A methionine partway along a helix, with leucines, alanine and valine close by in the sequence, gave this target site its character: greasy, flexible and free of charge, with charged residues further along the chain. It belonged to the N-terminal part of a resolvase from Pseudomonadota, one of a family of enzymes that cut and rejoin DNA; the sequence shown may be a single domain of it. Structures and binding effects alike were computed here, and no measurement stands behind any of them.

Target sequence: MATFGYGRVSTGTQTTDNQRLELEQAGYQIEPDFWFADDGISGKVAASQRPAFKALLGQIRKGETLVVSKLDRLGRDAIDVLQTVRQLGERGIRVVVLQLGNTDLTAPAGKLLLSMLAAVAEMERDLLVERTQAGLARARVEGKTLGRPSKTTQDERTEIRRRMGAGESVSALARSYRVSRATICAIKACAG

Starting minibinder, 64 residues: MEELKKLFEEYMPFALYMLMKSIGPDVPEDEAEEYKRELREELEEIFEEFLEEEERRRRRRRRQ

The predicted pose of the binder on its target:
């Protein structure tokens, strides 16, 4: 069963040789035929679109191991990383990340880390939606700050502040009142 | 348990870094700090629940 290594550098950074050395210093001897590297590829490129990573995915088989130095080698964001790790796990491929103490993300002990990665991915998704809505809402608020009806009533804002003081999260309140996290944060700041 | 705590502590800075990249430069600092606090709280809750479940499994196995 082979161990594969993957490295990636963007334009203007060092070569992937440093990343290969990092894996070797951690005890992973990667044969040249199993070392894959994307030179000059931005971290914003989805993992499946990175040429060498795509080639690696076509060659690696069930029971084999992929080692990378950091999580961002596996995707452009938490959503992409989670999808990549889940796909590899479904194929029976082990995934090891040195950044996380040589943790095997596909082993049973990696279940905690996957749950935490999923939370980051969920927040990334929520932030994308909120940034789109906040742009529209911010323009409306700035144009009608005085005298504009709020998305929440005064009674609702009072209750939101009470629940915040009792320890409820911004996310829970946003879901409960069907408003953005930014709206909840504005209620906190304005009530000052 | 100590190994899981170490993994959690190593993951936290990475998670906050990923979040800061997703927030972007246009969000006011106070809103960004609230998002970071919220993520930290969510990750702490996930970790605490995981530890409690592991302790329940250990007690159950000891009785069997």
């Amino acid at each position: 069963m082979a161990t594969f290594g993957y490295g990636r550098v963007s334009t203007g950074t060092q070569t992937t040789d440093n990343q290969r050395l990092e894996l070797e210093q951690a005890g992973y001897q990667i044969e040249p035929d199993f070392w894959f590297a994307d030179d000059g590829i931005s971290g914003k490129v989805a993992a499946s679109q990175r040429p060498a990573f795509k080639a690696l995915l076509g060659q690696i088989r069930k029971g084999e191991t992929l080692v990378v130095s950091k999580l961002d080698r596996l995707g452009r964001d938490a959503i992409d990383v989670l999808q990549t790790v889940r796909q590899l796990g479904e194929r029976g491929i082990r995934v090891v990340v040195l950044q996380l103490g040589n943790t095997d993300l596909t082993a049973p002990a990696g279940k905690l880390l996957l749950s935490m990665l999923a939370a980051v991915a969920e927040m990334e998704r929520d932030l994308l939606v909120e940034r789109t809505q906040a742009g529209l809402a911010r323009a409306r608020v700035e144009g009608k700050t005085l005298g504009r009806p709020s998305k929440t009533t005064q009674d609702e804002r009072t209750e939101i502040r009470r629940r915040m003081g009792a320890g409820e999260s911004v996310s829970a309140l946003a879901r409960s009142y069907r408003v953005s996290r930014a709206t909840i944060c504005a209620i906190k700041a304005c009530a000052g | 348990m100590e190994e899981l705590k170490k993994l959690f502590e190593e993951y936290m800075p990475f998670a906050l870094y990923m979040l800061m990249k997703s927030i972007g430069p246009d969000v006011p600092e106070d809103e960004a700090e609230e998002y970071k606090r919220e993520l930290r709280e969510e990750l702490e809750e996930i970790f605490e629940e995981f530890l409690e479940e592991e302790e329940r499994r250990r007690r159950r196995r000891r009785r069997q």

The methionine was target Met116. Around it the modelled site included target Leu112, Leu113, Leu117, Val120 and Met123 from helical segments, Leu71 from another helix, and the loop residues Gln99, Leu100 and Gly101. Target Glu124, Glu130 and Arg131 brought charge to one end. The starting binder met this surface with two helices. From helix 1, binder Leu4, Leu7, Phe8, Tyr11, Phe14, Met18 and Leu19 faced the target; from helix 2, binder Tyr35, Leu39, Leu43, Phe47 and Phe50 did so, while binder Glu34 and Glu38 reached more distant target residues such as Val170, Ser171, Arg181 and Lys188. Each variant below was compared with the parent sequence, meaning the best design up to that point.

The first variant carried the swap Arg40→Glu in helix 2, and its predicted affinity was essentially unchanged. Neither the arginine nor the glutamate made a steady contact with the target. A reversal of charge probably mattered little at a position that faced away from the interface. The parent sequence stayed as it was.

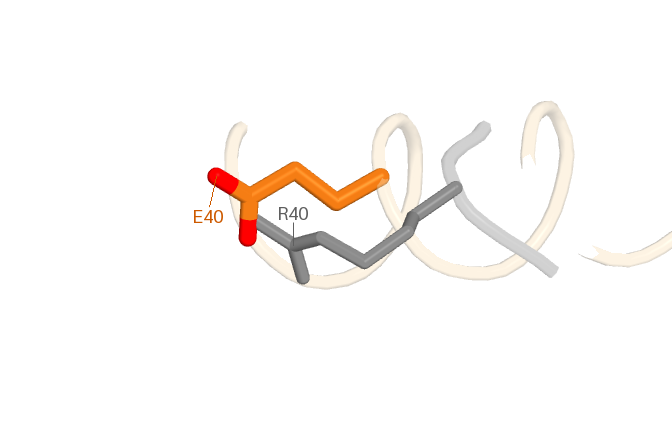
Close-up of Arg40→Glu, with the old side chain gray, the new one orange and the target's residues blue, although none is close enough to be drawn. Here and below, any dashes link polar atoms that lie close in one sampled model; a bond that most other predictions lack is treated as absent in the text.

Glu38→Arg, also in helix 2, left predicted binding about level with the parent sequence. The original glutamate lay against target Met123 and Ser171, hydrogen-bonded to Ser171 and formed a salt bridge with target Arg181. The arginine gave these up and paired with target Glu130 instead, while binder Tyr35 lost its contact with Arg181. One salt bridge may have roughly paid for the other. The swap was not kept.

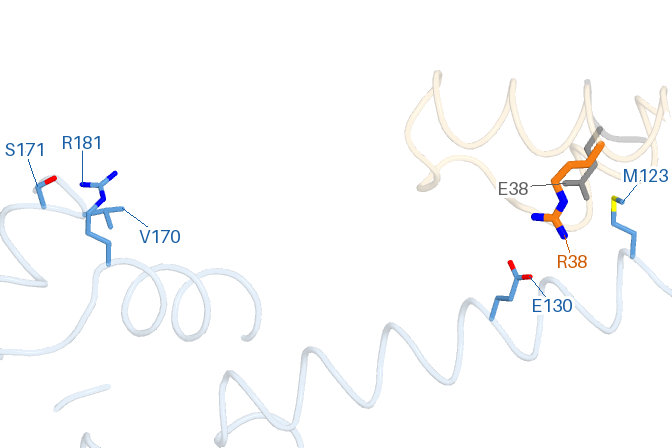
Close-up of Glu38→Arg near target Met123, Glu130, Val170, Ser171 and Arg181.

The next variant, Ile23→Leu near the end of helix 1, was predicted to bind no better and no worse. The isoleucine had only grazed target Leu127 and Arg131, whereas the leucine settled against Leu127. Elsewhere, binder Tyr35 and Glu38 lost contacts with target Arg181, and Glu38 also left Met123. The two side chains are alike in size and greasiness, which fits the level result. The parent sequence went forward unaltered.

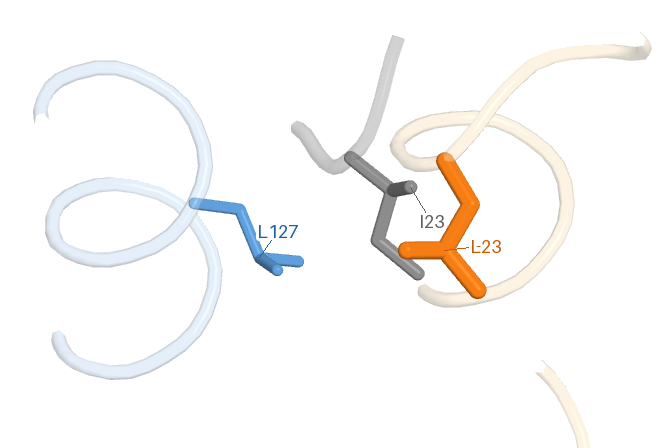
Close-up of Ile23→Leu beside target Leu127.

With Glu10→Arg, in the middle of helix 1, came a plain predicted gain. The glutamate had made only slight contact with target Gln99, Leu100 and Gly101. The arginine lay firmly against Leu100 and Gly101, and no salt bridge accompanied it. Its longer side chain probably offered more surface to this uncharged loop. The variant became the new parent sequence.

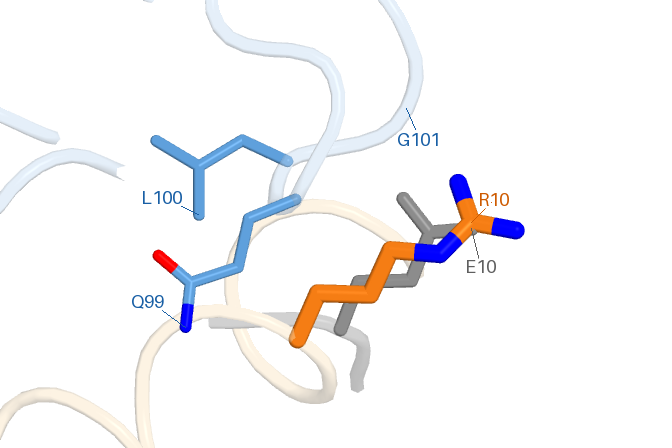
Close-up of Glu10→Arg at target Gln99, Leu100 and Gly101.

A double swap followed, Tyr11→Asp in helix 1 with Ile46→Leu in helix 2, and it brought a large predicted loss. The tyrosine had been among the binder's busiest residues, touching target Leu71, Leu100, Leu113, Met116, Leu117 and Val120 and hydrogen-bonding to the backbone of Met116 and Leu117. Binder Ile46 had rested on target Ser115 and Met116. The model could not place the variant reliably, so no new contacts can be described. A small, charged aspartate among so many greasy residues is the likelier culprit, though the two swaps were never separated. Neither was retained.

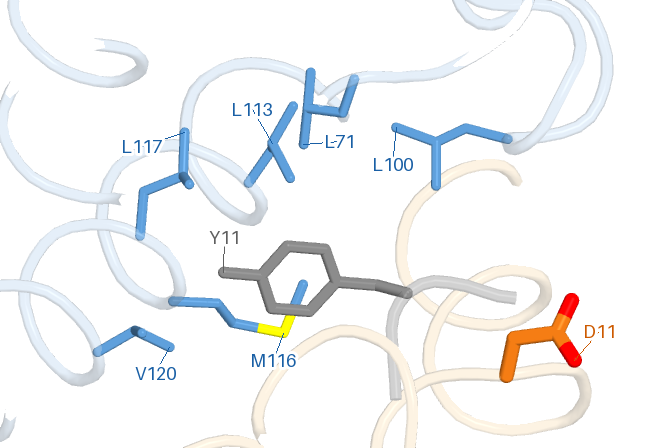
Close-up of Tyr11→Asp, the variant laid onto the earlier design's pose, with target Leu71, Leu100, Leu113, Met116, Leu117 and Val120.

Glu34→Pro, toward the start of helix 2, was expected neither to help nor to hurt. The glutamate had only brushed target Lys188, and the proline made no steady contact. A hydrogen bond between binder Ser22 and target Glu124 also disappeared. Since so little contact was at stake at position 34 itself, the flat outcome is unsurprising. The parent sequence was left alone.

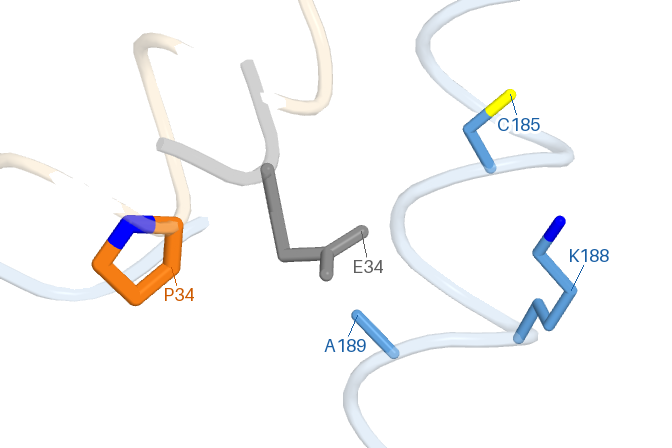
Close-up of Glu34→Pro near target Cys185, Lys188 and Ala189.

Two helix 2 swaps, Glu38→Tyr and Phe50→Lys, were then made together, and the variant was predicted to bind more weakly. In the parent sequence, Glu38 touched target Val170 and paired with Arg181, while Phe50 lay across target Lys111 and Leu112. No dependable pose was obtained for the variant. A lysine at position 50 would bring positive charge close to target Lys111, a plausible source of trouble, but the pair of swaps left the blame undivided. The variant was dropped.

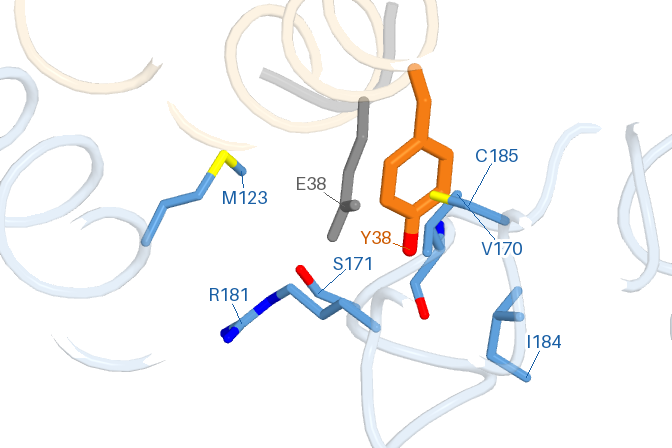
Close-up of Glu38→Tyr, the variant laid onto the earlier design's pose, with target Met123, Val170, Ser171, Arg181, Ile184 and Cys185.

Position 23 was revisited with Ile23→Phe, and predicted affinity decreased. The phenylalanine did gain a firmer contact with target Leu127, as leucine had at the same place. This time, however, binder Leu4 lost target Leu112, binder Leu7 exchanged Ala109 for Leu113, and the Ser22 hydrogen bond to Glu124 went missing. The bulkier ring may have shifted the helix slightly. The parent sequence kept its isoleucine.

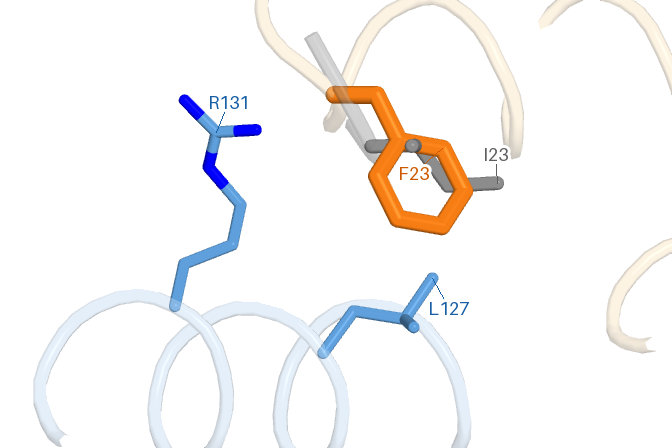
Close-up of Ile23→Phe, the old binder laid onto the new pose, near target Leu127 and Arg131.

Phe50→Ile, tested alone in helix 2, gave a predicted loss. The parent phenylalanine covered target Lys111 and Leu112; the variant had no trustworthy placement, so what the isoleucine touched is unknown. Isoleucine is greasy too, which suggests that the larger, flat aromatic ring was what counted here. Phe50 therefore remained in the parent sequence.

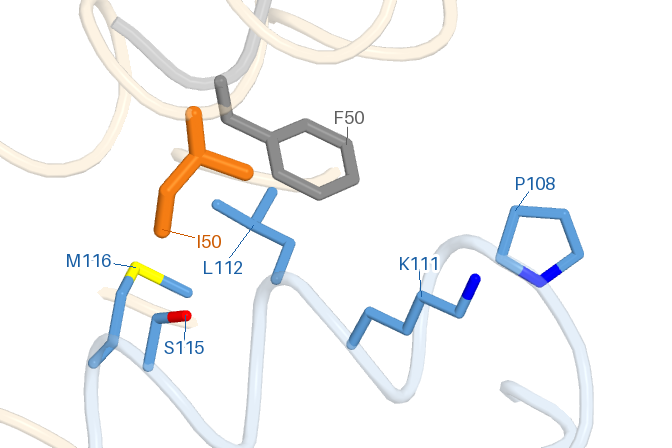
Close-up of Phe50→Ile, the variant laid onto the earlier design's pose, with target Pro108, Lys111, Leu112, Ser115 and Met116.

Leu7→Ile in helix 1 and Leu39→Pro in helix 2 were combined in the next variant, for which a large loss of affinity was predicted. Binder Leu7 had touched target Leu100, Thr103, Ala109 and Leu112, and binder Leu39 had sat against Val120 and Met123. The model again offered no reliable pose. Proline tends to break a helix, and position 39 lay deeper in helix 2 than position 34, so Leu39→Pro is the more suspect swap, though this was not isolated. Both leucines stayed.

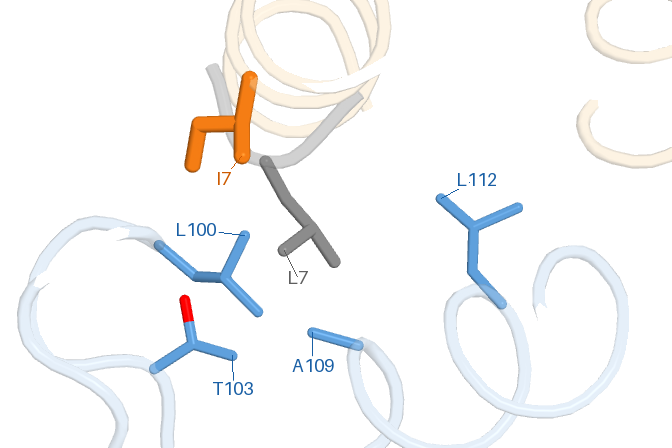
Close-up of Leu7→Ile, the variant laid onto the earlier design's pose, with target Leu100, Thr103, Ala109 and Leu112.

Near the beginning of helix 1, Leu4→Tyr was predicted to bind more tightly, by a clear margin. The leucine had rested on target Ala109 and Leu112; the tyrosine kept Ala109 and added Pro108 in place of Leu112. Some contacts were lost as well, namely the Ser22 hydrogen bond to Glu124 and the touch of binder Phe50 on Lys111. An aromatic ring often sits well against proline, which may account for the gain. The swap was carried forward.

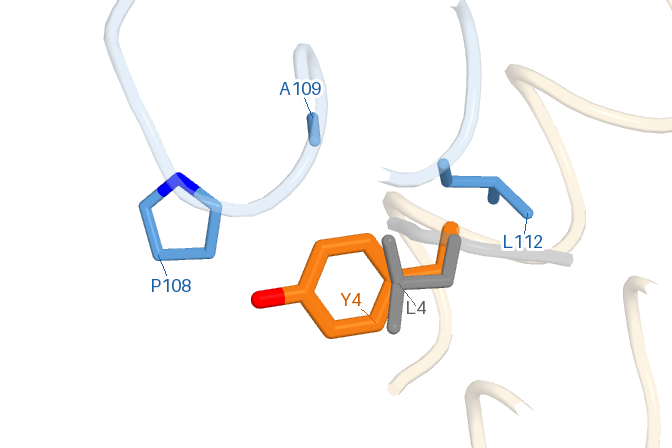
Close-up of Leu4→Tyr at target Pro108, Ala109 and Leu112.

Tyr11→Met in helix 1 and Tyr35→Arg in helix 2 arrived together, and predicted affinity increased. Methionine kept most of the greasy contacts of Tyr11, touching target Leu71, Leu100, Leu113, Met116 and Leu117, but gave up Val120 and the hydrogen bonds to the backbone. At position 35, tyrosine had touched Leu127 and Arg181 and hydrogen-bonded to Glu130; arginine held Leu127 and formed a salt bridge with Glu130. Binder Leu39 also gained target Ala119. Opposite charges at position 35 offer one plausible reason, but the swaps were not tested apart. Both entered the parent sequence.

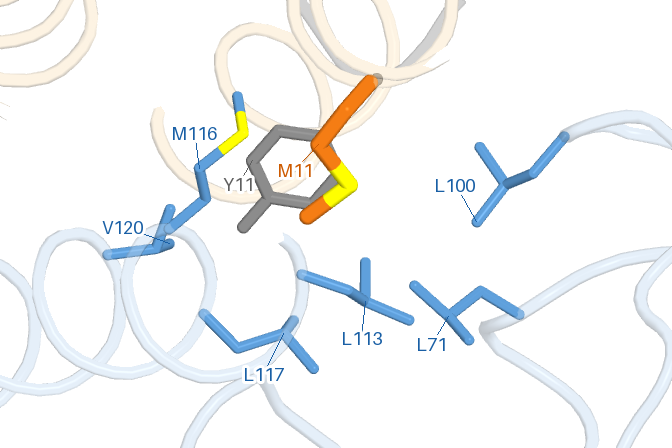
Close-up of Tyr11→Met among target Leu71, Leu100, Leu113, Met116, Leu117 and Val120.

Phe8→Gln, on helix 1, was expected to hurt binding. Phenylalanine and glutamine alike touched target Met116, so the direct contact survived in the model. Nearby, binder Met11 lost Leu71 and binder Met18 lost Ala78. Those losses may have contributed, but the contacts do not fully explain the result. Phe8 was kept.

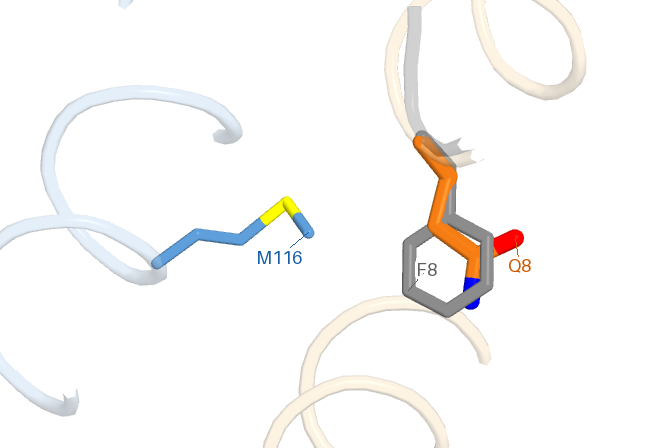
Close-up of Phe8→Gln, the old binder laid onto the new pose, at target Met116.

The variant with Arg10→Glu in helix 1 and Glu42→His in helix 2 showed a predicted loss. The first swap undid an earlier one: arginine's contact with target Leu100 faded to a light touch on Gln99, Leu100 and Gly101. At position 42, glutamate and histidine both rested on target Ala119, and the histidine removed a negative charge close to target Glu122. The weakened hold on the loop is the simpler explanation, although the histidine's share is unknown. The parent sequence did not change.

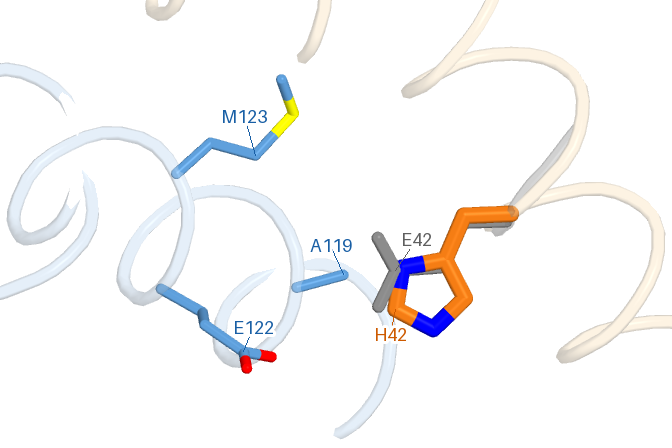
Close-up of Glu42→His near target Ala119, Glu122 and Met123.

Leu43→Arg, in the middle of helix 2, caused a large drop in predicted affinity. The leucine had lain against target Met116, and the arginine variant could not be positioned with any confidence. A charged side chain in place of a greasy one at this central methionine probably carried a heavy cost. Leu43 was retained.

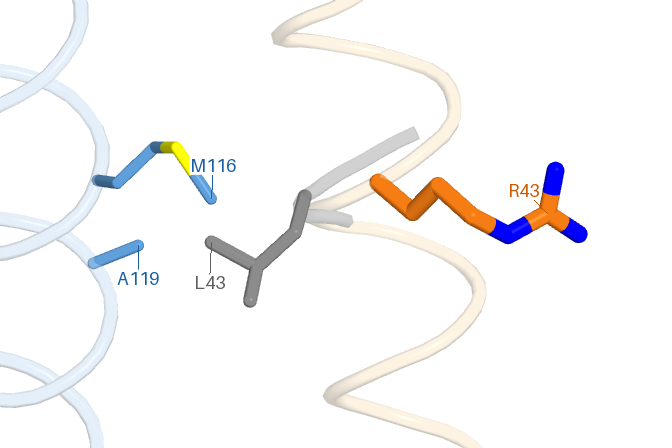
Close-up of Leu43→Arg, the variant laid onto the earlier design's pose, with target Met116 and Ala119.

Phe14→Ile in helix 1 and Glu42→Arg in helix 2 formed another double swap, and the outcome was a predicted gain. The phenylalanine had touched target Leu71; the smaller isoleucine turned up against Gln99 and Leu100. At position 42 the glutamate, close to the like-charged target Glu122, gave way to an arginine that only skimmed Ala119. Binder Met18 traded Asp77 for Leu117. Relief of the repulsion at Glu122 may have helped, but the credit cannot be divided. Both swaps joined the parent sequence.

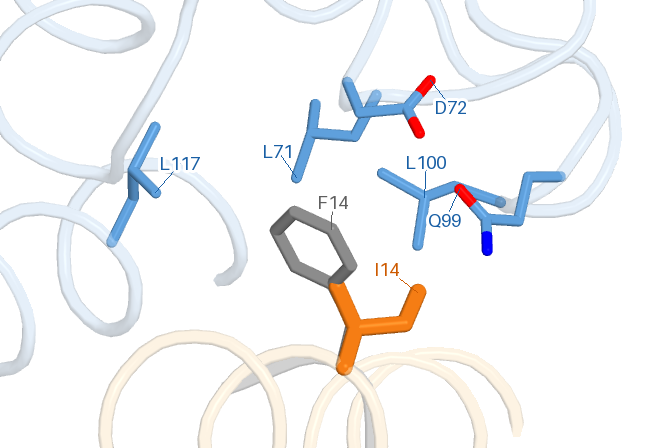
Close-up of Phe14→Ile at target Leu71, Asp72, Gln99, Leu100 and Leu117.

Phe8→Thr in helix 1, paired with Val27→Ile in the loop between the helices, left predicted binding much the same. Threonine still touched target Met116, as phenylalanine had. The valine had no steady contact, and the isoleucine merely skirted Arg131. Binder Tyr4 gained Leu112 while binder Phe47 lost it, an exchange that may have balanced out. The parent sequence stood.

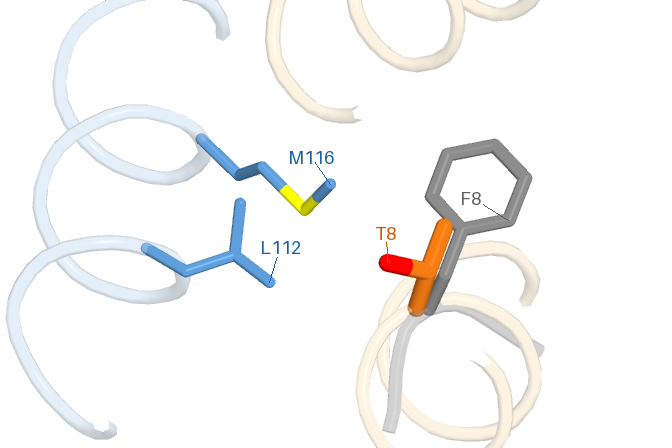
Close-up of Phe8→Thr at target Leu112 and Met116.

Leu19→Met, toward the end of helix 1, produced no real change in predicted affinity. Both side chains rested on target Met123. Leucine and methionine are similar in size and both greasy, so an even result fits. Leu19 was left in place.

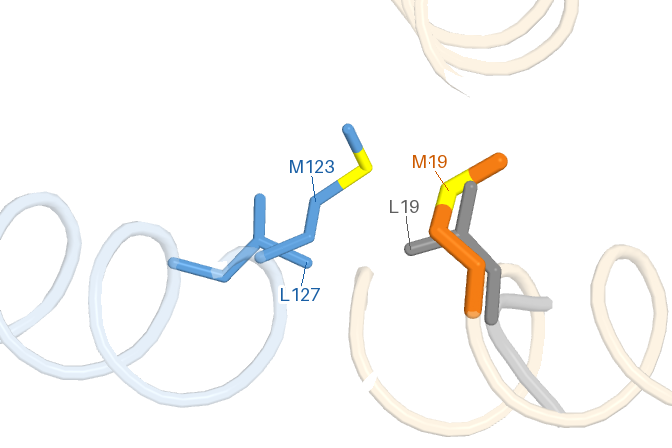
Close-up of Leu19→Met near target Met123 and Leu127.

The best design overall was thus the parent sequence that had gained Phe14→Ile and Glu42→Arg, on top of Glu10→Arg, Leu4→Tyr, Tyr11→Met and Tyr35→Arg. It was predicted to bind far more tightly than the starting binder, and its modelled interface was a confident one.

Best design: MEEYKKLFERMMPIALYMLMKSIGPDVPEDEAEERKRELRERLEEIFEEFLEEEERRRRRRRRQ

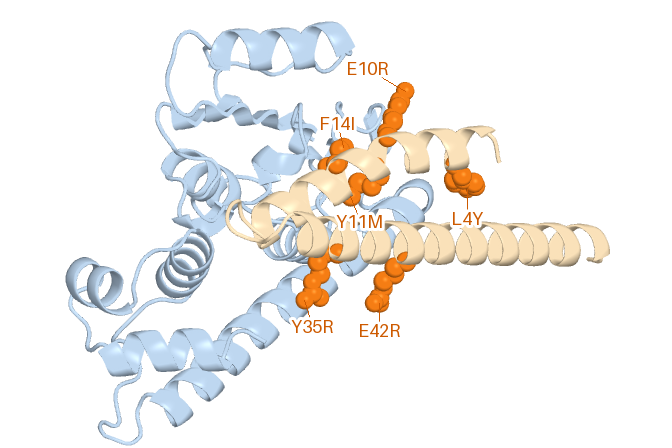
The whole final complex, with the target pale blue, the binder pale orange, and the side chains that differ from the start shown as orange spheres.

Taken together, the predictions favored a binder that covered the greasy helix around target Met116 with two helices of its own. Binder position 43 called for a greasy side chain such as leucine, and arginine there was costly. Position 11 appeared to need an uncharged side chain with greasy surface: methionine was accepted in a winning pair, whereas aspartate featured in a pair that lost heavily. Position 50 favored phenylalanine over isoleucine, and lysine also fared poorly there, albeit alongside another swap. Leucines at 7 and 39 were best left alone, since changing both was very damaging, with the proline in mid-helix the chief suspect.

At the edges, other chemistry was favored. Arginine at position 10 suited the loop at target Leu100 and Gly101, and tyrosine at position 4 suited Pro108 and Ala109. Arginine at 35 could pair with target Glu130, and a non-acidic residue at 42 avoided target Glu122, but both of those ideas rest on combined swaps, as does isoleucine at 14. Position 19 accepted leucine or methionine, and position 23 accepted isoleucine or leucine but not the bulkier phenylalanine. Position 8 gave no simple rule, because glutamine hurt while threonine, alongside a second swap, did not.

The predictions thus warned against charge facing Met116, against acidic side chains close to Glu122, and against trading away the aromatic ring over Leu112. They gave little reason to spend effort on positions 34 and 40, where the side chains hardly met the target. One question stayed open: binder Arg57 lay near the like-charged target Lys111 in the best design, and no swap was tested there.